Editing a minibinder against a nuclear transport factor 2 family protein

The target was a nuclear transport factor 2 family protein from Alphaproteobacteria.

Target sequence: MMTLPPAVQNYIEAFNVGDFGQLFAQFTPDAIIHGVLGTFSLEEVAAVWRELHEGMALHLDPRACVVDGNSVAVRFVETGCFRGHFRGLAEHAPTHRTYRINAIEWFQLSDGMIRERWGGRDSASIYAQVLDDR

Starting binder sequence: MKLKDMSEKEVKKLFEEAFKEVLRKSKAITKAQAKKYIKWFVKKYKEGVKNGEDKKEILEELLEALYRQVFVIFGGKVPKKDLEKVVKRVEKQ

Co-folded model of the target and the binder:
Amino acid sequence: MMTLPPAVQNYIEAFNVGDFGQLFAQFTPDAIIHGVLGTFSLEEVAAVWRELHEGMALHLDPRACVVDGNSVAVRFVETGCFRGHFRGLAEHAPTHRTYRINAIEWFQLSDGMIRERWGGRDSASIYAQVLDDR
Amino acid sequence: MKLKDMSEKEVKKLFEEAFKEVLRKSKAITKAQAKKYIKWFVKKYKEGVKNGEDKKEILEELLEALYRQVFVIFGGKVPKKDLEKVVKRVEKQ
Repeated sequence: MMTLPPAVQNYIEAFNVGDFGQLFAQFTPDAIIHGVLGTFSLEEVAAVWRELHEGMALHLDPRACVVDGNSVAVRFVETGCFRGHFRGLAEHAPTHRTYRINAIEWFQLSDGMIRERWGGRDSASIYAQVLDDR
Repeated sequence: MKLKDMSEKEVKKLFEEAFKEVLRKSKAITKAQAKKYIKWFVKKYKEGVKNGEDKKEILEELLEALYRQVFVIFGGKVPKKDLEKVVKRVEKQ
């Protein structure tokens, strides 16, 4: 049975349903977000995450975690569908093809909130899957 | 009263009043979430003072962080000036 700190559990649930108010409520005001497109503040990452939810139908399925105090690592199965705008694929029209990858996210907590988050996902694999014209 | 002259207790009251206004304007966060944010802001104020930072500068930075967080959570729907009115009300006390 996997037990995640509430902030991380709420992050996953809020992202998956597109509740960006609750999503950002899980973070400290000074949070730093590291992803494949760069390092961002909450304000800067908001558009990227909305595009991933809306344009890529990104869904996070947590499969395993390691929790050591305020440090949390989660292994996800990530799925999605290239159905709308996402800046990483701006040169392509949506294909409506799906993808499935393994992804890792690291969360550093402070005061029961996420202060820093690193996301690791294989963009090359995602793009190969959604742009594959077999 | 000016931001530079506020005691720690008055700073806590400032953030409490700010989040009361947020909760009054919207249901996007809960009272429990607001309580976590108030604790975070007070902690950051105390840390800055302990590190010898200028009190006015700390509070200005924290108020800006408050405005940005509210903007992000509510998608820009709560005007910054509504929160600025709360700040002015607390300063008069």

Every structure below, and every gain, loss or lack of change, was computed rather than measured.

In round 1, our model suggested that p.Lys43Arg did not affect recognition of the target. On binder helix 2, arginine kept lysine's salt bridge to target Asp111 and traded packing against it for a hydrogen bond to target Ser110. Either positive side chain seemed to serve, and the starting design remained the baseline.

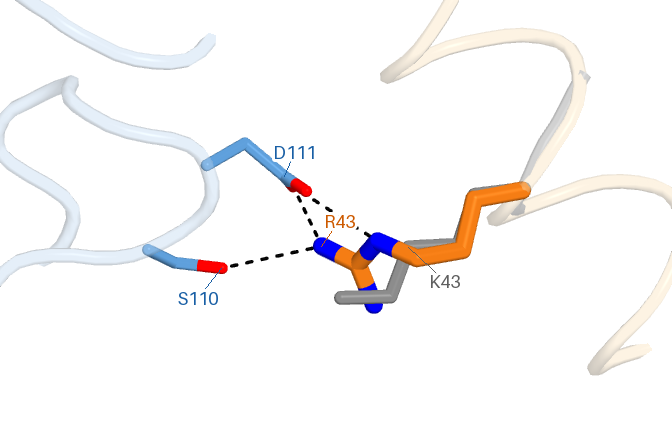
The p.Lys43Arg edit near target Ser110 and Asp111, with the old side chain gray, the new one orange and target residues blue. Throughout, dashed lines are the polar contacts of just the one model drawn; some don't hold up in repeat predictions, and the text doesn't count them.

Round 2 tried p.Ala28Asn + p.Phe41Val, and the predicted consequence for complex formation was a large loss. Binder loop residue 28 exchanged a backbone hydrogen bond to target Gln22 for packing on target Gly21. On helix 2, the short valine lost phenylalanine's contact with target Pro29. Either edit could have been responsible, and both were dropped.

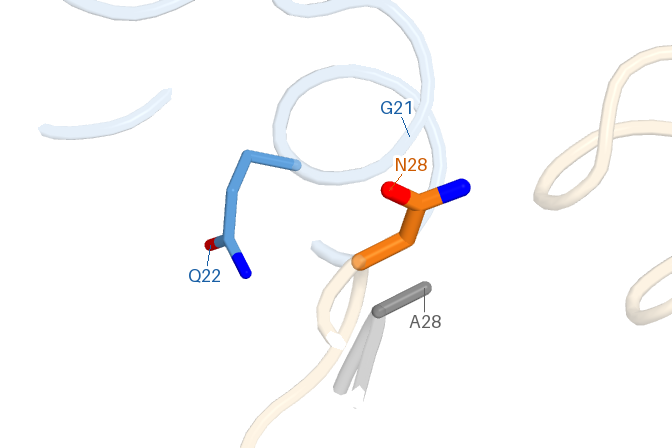
The p.Ala28Asn edit near target Gly21 and Gln22.

Relative to the baseline, p.Phe41His + p.Ile73Thr in round 3 was predicted to disfavor complex formation. Histidine only grazed target Pro29, while threonine on helix 3 barely reached target Gly21 and Phe24, where isoleucine had packed. Smaller, more polar side chains probably covered these nonpolar surfaces less well. Neither was kept.

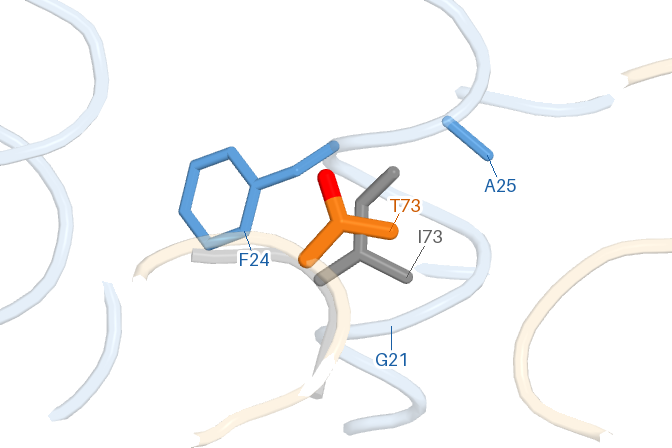
The p.Ile73Thr edit near target Gly21, Phe24 and Ala25.

In round 4, p.Tyr37Gln was computed to be favorable for binding. Tyrosine on helix 2 had hydrogen-bonded to the target backbone at Phe24, Ala25 and Phe27 and packed on target Ala25, Pro29 and Met113. Glutamine retained only the bonds to Ala25 and Phe27. Binder Gln69 also lost its bond to target Phe24, and binder Phe71 its packing on target Glu43. These losses did not explain the gain, though a slim, flexible amide may have suited the exposed backbone better than a bulky ring. This design became the baseline.

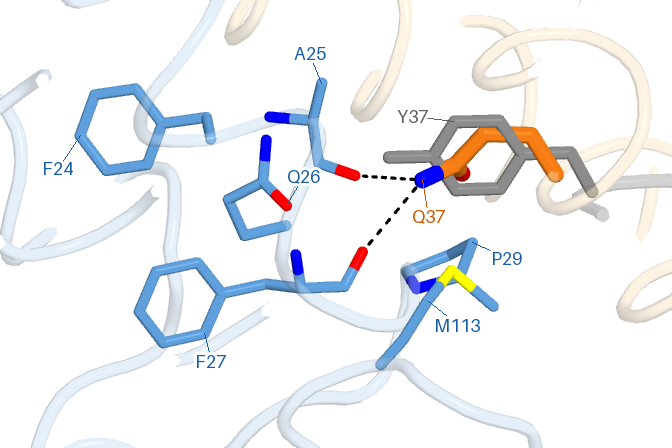
The p.Tyr37Gln edit near target Phe24 through Phe27, Pro29 and Met113.

Our model suggested that p.Gln69Met + p.Lys77Ala, in round 5, hindered recognition. Methionine on helix 3 packed on target Pro29 and Leu42 but could not reproduce glutamine's hydrogen bond to the backbone of target Phe27. Binder loop position 77 had no lasting contact either way, making the lost bond a plausible but unproven cause. The pair was discarded.

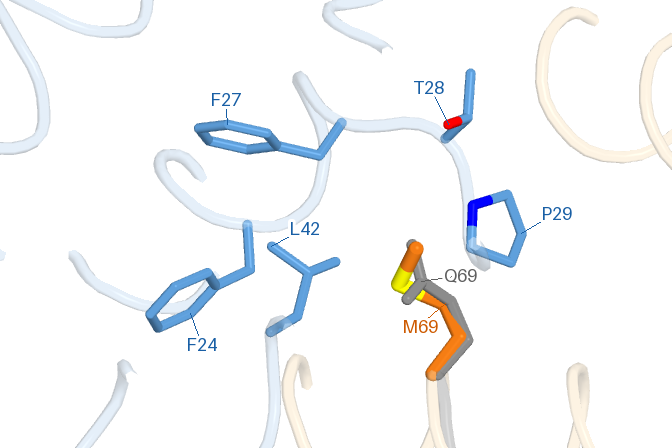
The p.Gln69Met edit near target Phe24, Phe27, Thr28, Pro29 and Leu42.

For p.Arg68Lys + p.Val72Ile in round 6, the predicted result was essentially no difference. Both sat on helix 3. Lysine, like arginine, only brushed target Glu43, and isoleucine packed on target Phe24, Leu42 and Glu43 as valine had. The extra carbon seemed tolerated, but the baseline stood.

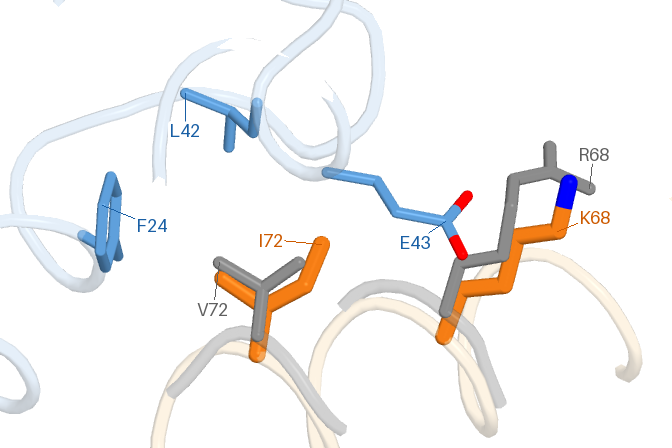
The p.Val72Ile and p.Arg68Lys edits near target Phe24, Leu42 and Glu43.

In round 7, p.Lys39Arg seemed in the model to leave complex formation unaffected. This helix 2 position kept its positive charge and held no stable target contact before or after. The edit was not adopted.

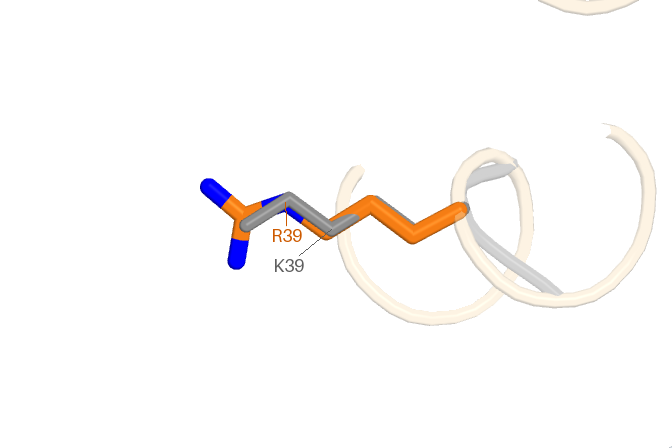
The p.Lys39Arg edit, with no target residue close enough to draw.

In round 8, p.Ser26Gly + p.Gln69Lys was predicted to be strongly unfavorable for binding. Lysine hydrogen-bonded to the target backbone at Phe24 and Phe27 and still packed on Pro29, while binder Arg68 gained a salt bridge to target Glu43. However, binder Ile73 lost its packing on target Gly21, Phe24 and Ala25. Binder position 26 made no steady contact, though glycine may have loosened its loop. The new polar contacts apparently did not compensate, and the pair was rejected.

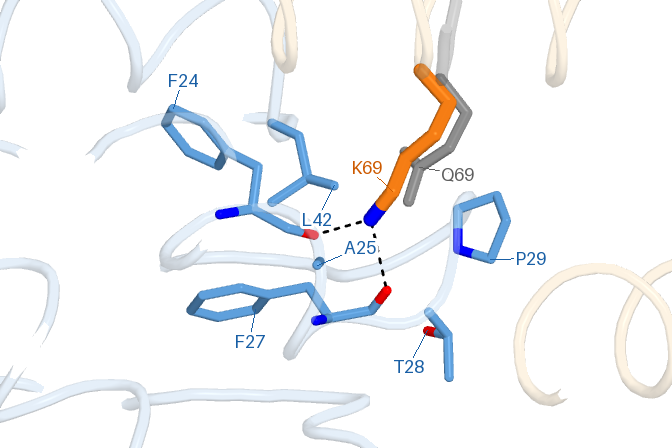
The p.Gln69Lys edit near target Phe24, Ala25, Phe27, Thr28, Pro29 and Leu42.

Our model suggested that p.Ala18Leu, in round 9, made little difference to recognition. Neither alanine nor the larger leucine on helix 1 engaged the target consistently, so the baseline was retained.

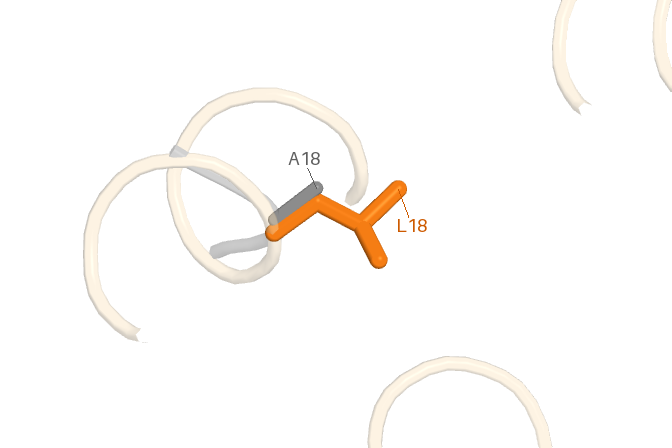
The p.Ala18Leu edit, with no target residue within drawing range.

Round 10 brought p.Glu10Asp, with no real change predicted in complex formation. It shortened an acidic helix 1 side chain that had no steady target contact in either form, and was not carried forward.

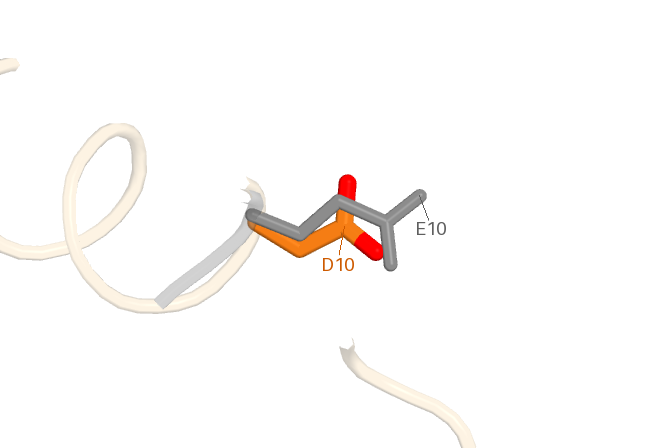
The p.Glu10Asp edit, with no target residue near enough to show.

Relative to the baseline, p.Lys44Met in round 11 was predicted to strongly disfavor complex formation. This helix 2 lysine had formed a salt bridge with target Asp30 in the starting design but barely touched it in the baseline. With uncharged methionine, the binder could not be placed reliably on the target, hinting that the charge mattered even without close contact. Lysine stayed.

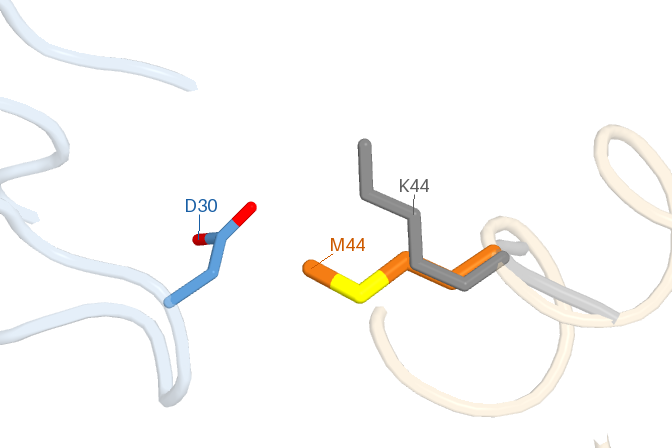
The p.Lys44Met edit near target Asp30, with the variant laid onto the earlier design's pose.

In round 12, p.Lys44Gly was computed to be highly unfavorable for binding. Again, no trustworthy arrangement of the complex emerged. Glycine can weaken a helix, but helix-friendly methionine had also fared poorly, so the missing charge near target Asp30 was the likelier shared cause. The edit was dropped.

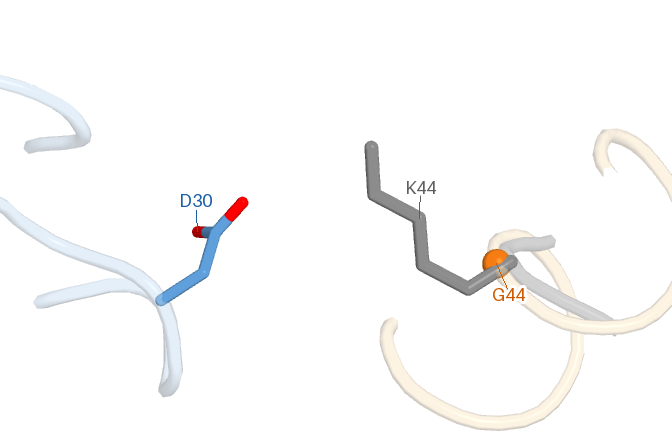
The p.Lys44Gly edit near target Asp30.

In round 13, our model suggested that p.Arg68Lys alone did not alter recognition. Both side chains only skimmed target Glu43. Read alongside round 6, this implied that p.Val72Ile had been roughly neutral too. The baseline did not change.

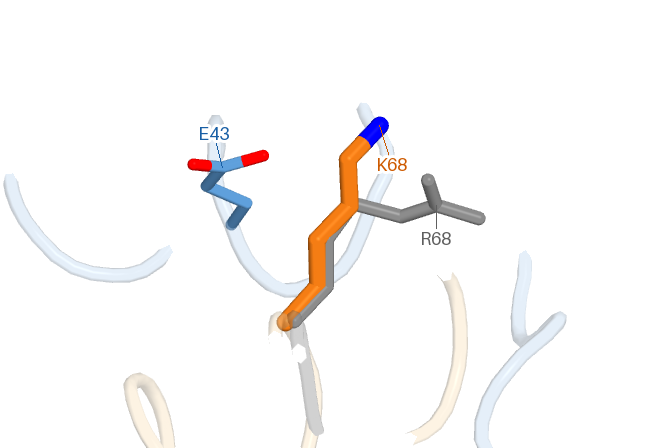
The p.Arg68Lys edit near target Glu43.

For p.Ile29Lys + p.Gln69Asn in round 14, the predicted consequence was a large loss. Binder loop residue 29 switched from packing on target Ala25 to target Gln22. Asparagine, a carbon shorter than glutamine, still packed on target Pro29 but lost the bond to target Phe27. Binder Ala28 also lost its bond to target Gln22, and binder Ile73 its packing on Ala25. A new salt bridge from binder Arg68 to target Glu43 apparently could not offset this, and both edits were discarded.

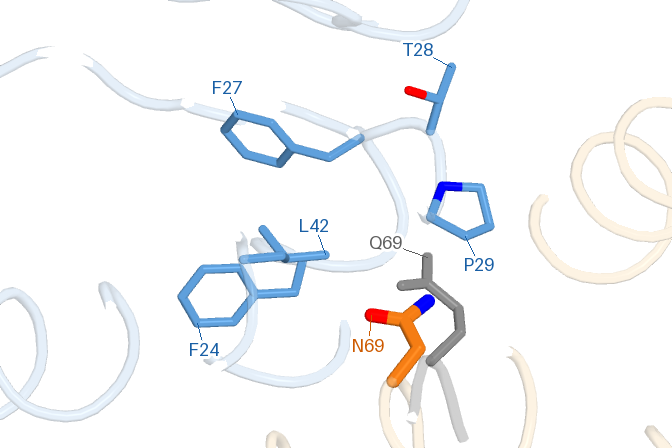
The p.Gln69Asn edit near target Phe24, Phe27, Thr28, Pro29 and Leu42.

In round 15, p.Phe41Leu appeared in the model to disfavor complex formation sharply. Leucine still packed on target Pro29, and binder Trp40, Ala65 and Gln69 even gained contacts, so the contacts did not explain the loss. Phenylalanine's flat ring may have fitted the proline, or supported the binder's own fold, particularly well. It was retained.

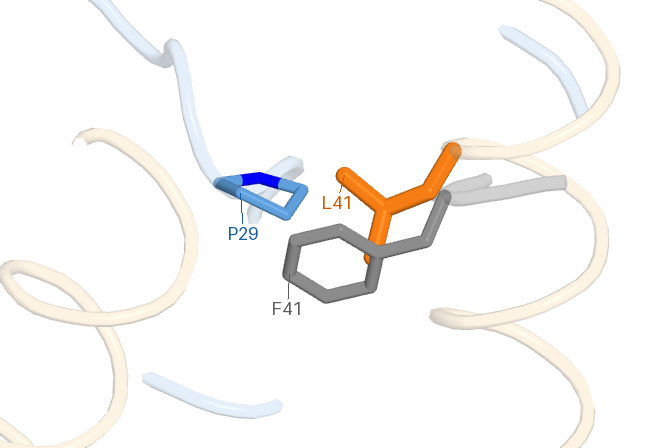
The p.Phe41Leu edit near target Pro29.

In round 16, p.Ala28Gly + p.Ile73Lys was predicted to be very unfavorable for binding. Glycine added backbone hydrogen bonding to target Gln22, and binder Arg68 formed a salt bridge with target Glu43. Lysine, however, kept only Phe24 of isoleucine's target partners, losing Gly21 and Ala25, and binder Gln69 lost its bond to target Phe27. A charge probably suited that nonpolar patch poorly, though glycine could have contributed. Neither was kept.

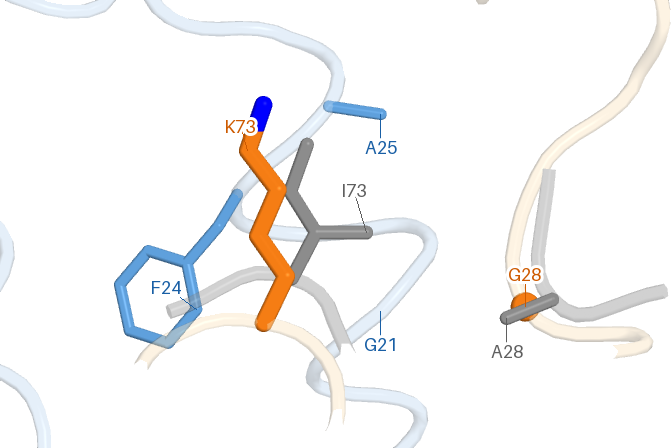
The p.Ile73Lys and p.Ala28Gly edits near target Gly21, Phe24 and Ala25.

Our model suggested that p.Gln33Pro + p.Lys43Arg, in round 17, hindered recognition. Arginine preserved the salt bridge to target Asp111, while proline on helix 2 lost glutamine's hydrogen bond to target Gln22 and only grazed that region. Since the arginine edit had been neutral in the starting design, proline was the likelier cause. The pair was rejected.

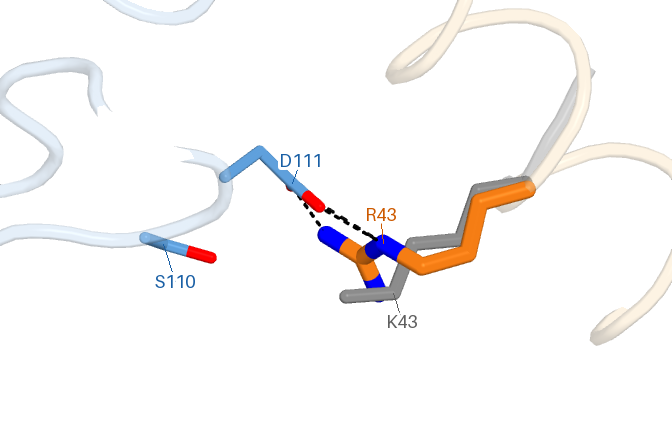
The p.Lys43Arg edit near target Ser110 and Asp111.

Round 18 tried p.Val22Ala + p.Phe71Lys, and the predicted consequence for complex formation was a gain. On helix 3, phenylalanine had barely touched target Glu43, whereas lysine formed a salt bridge with it. Binder position 22, on helix 1, had no steady contact either way. Matching the acid with a positive charge was a plausible explanation, but neither edit was tested alone. Both entered the baseline.

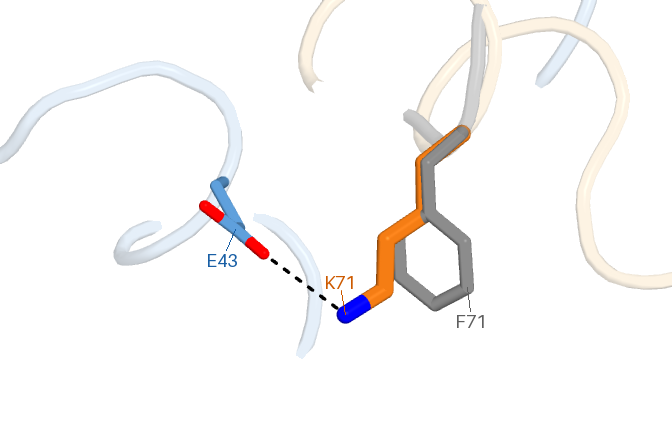
The p.Phe71Lys edit near target Glu43.

Relative to that baseline, p.Phe41Trp + p.Ile73Met in round 19 was predicted to disfavor complex formation greatly. Tryptophan still packed on target Pro29, and methionine on target Phe24 and Ala25. Binder Gln33 gained packing on Ala25, but binder Gln69 lost its bond to target Phe27. The altered shapes may have disturbed a close fit, and both edits were dropped.

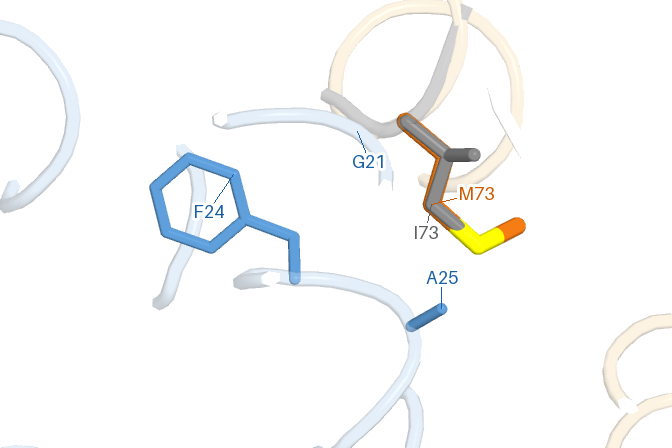
The p.Ile73Met edit near target Gly21, Phe24 and Ala25.

The best design therefore came from round 18 and carried p.Val22Ala + p.Tyr37Gln + p.Phe71Lys. It was predicted to be far better than the start, with a confidently modelled interface.

Final binder sequence: MKLKDMSEKEVKKLFEEAFKEALRKSKAITKAQAKKQIKWFVKKYKEGVKNGEDKKEILEELLEALYRQVKVIFGGKVPKKDLEKVVKRVEKQ

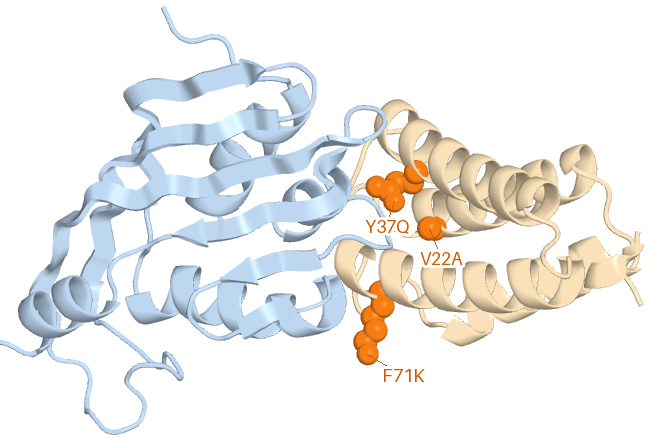
The final complex, with the target pale blue, the binder pale orange and side chains differing from the start as orange spheres.

Overall, the predictions favored a nonpolar core on binder helices 2 and 3. Binder Trp40 covered target Thr28, Pro29, Asp30 and Met113, binder Phe41 met Pro29, and binder Lys36 packed on Met113. Valine or isoleucine at binder position 72 suited target Phe24, with binder Ile73 and Ile29 covering target Ala25. Glutamines at binder positions 37 and 69 bonded to the target backbone around Phe27, while binder Ala28 and Gln33 held target Gln22. Positive side chains were favored facing the target's acids: lysine or arginine at 43 for Asp111, lysine at 44 for Asp30, and probably lysine at 71 for Glu43.

The predictions argued against neutralizing binder Lys44 or replacing Phe41, even with leucine. Replacing binder Gln69 or Ile73, or putting proline at 33, also fared poorly, although only in paired edits. Single edits away from the interface offered little, and extra contacts alone did not reliably signal better predicted binding.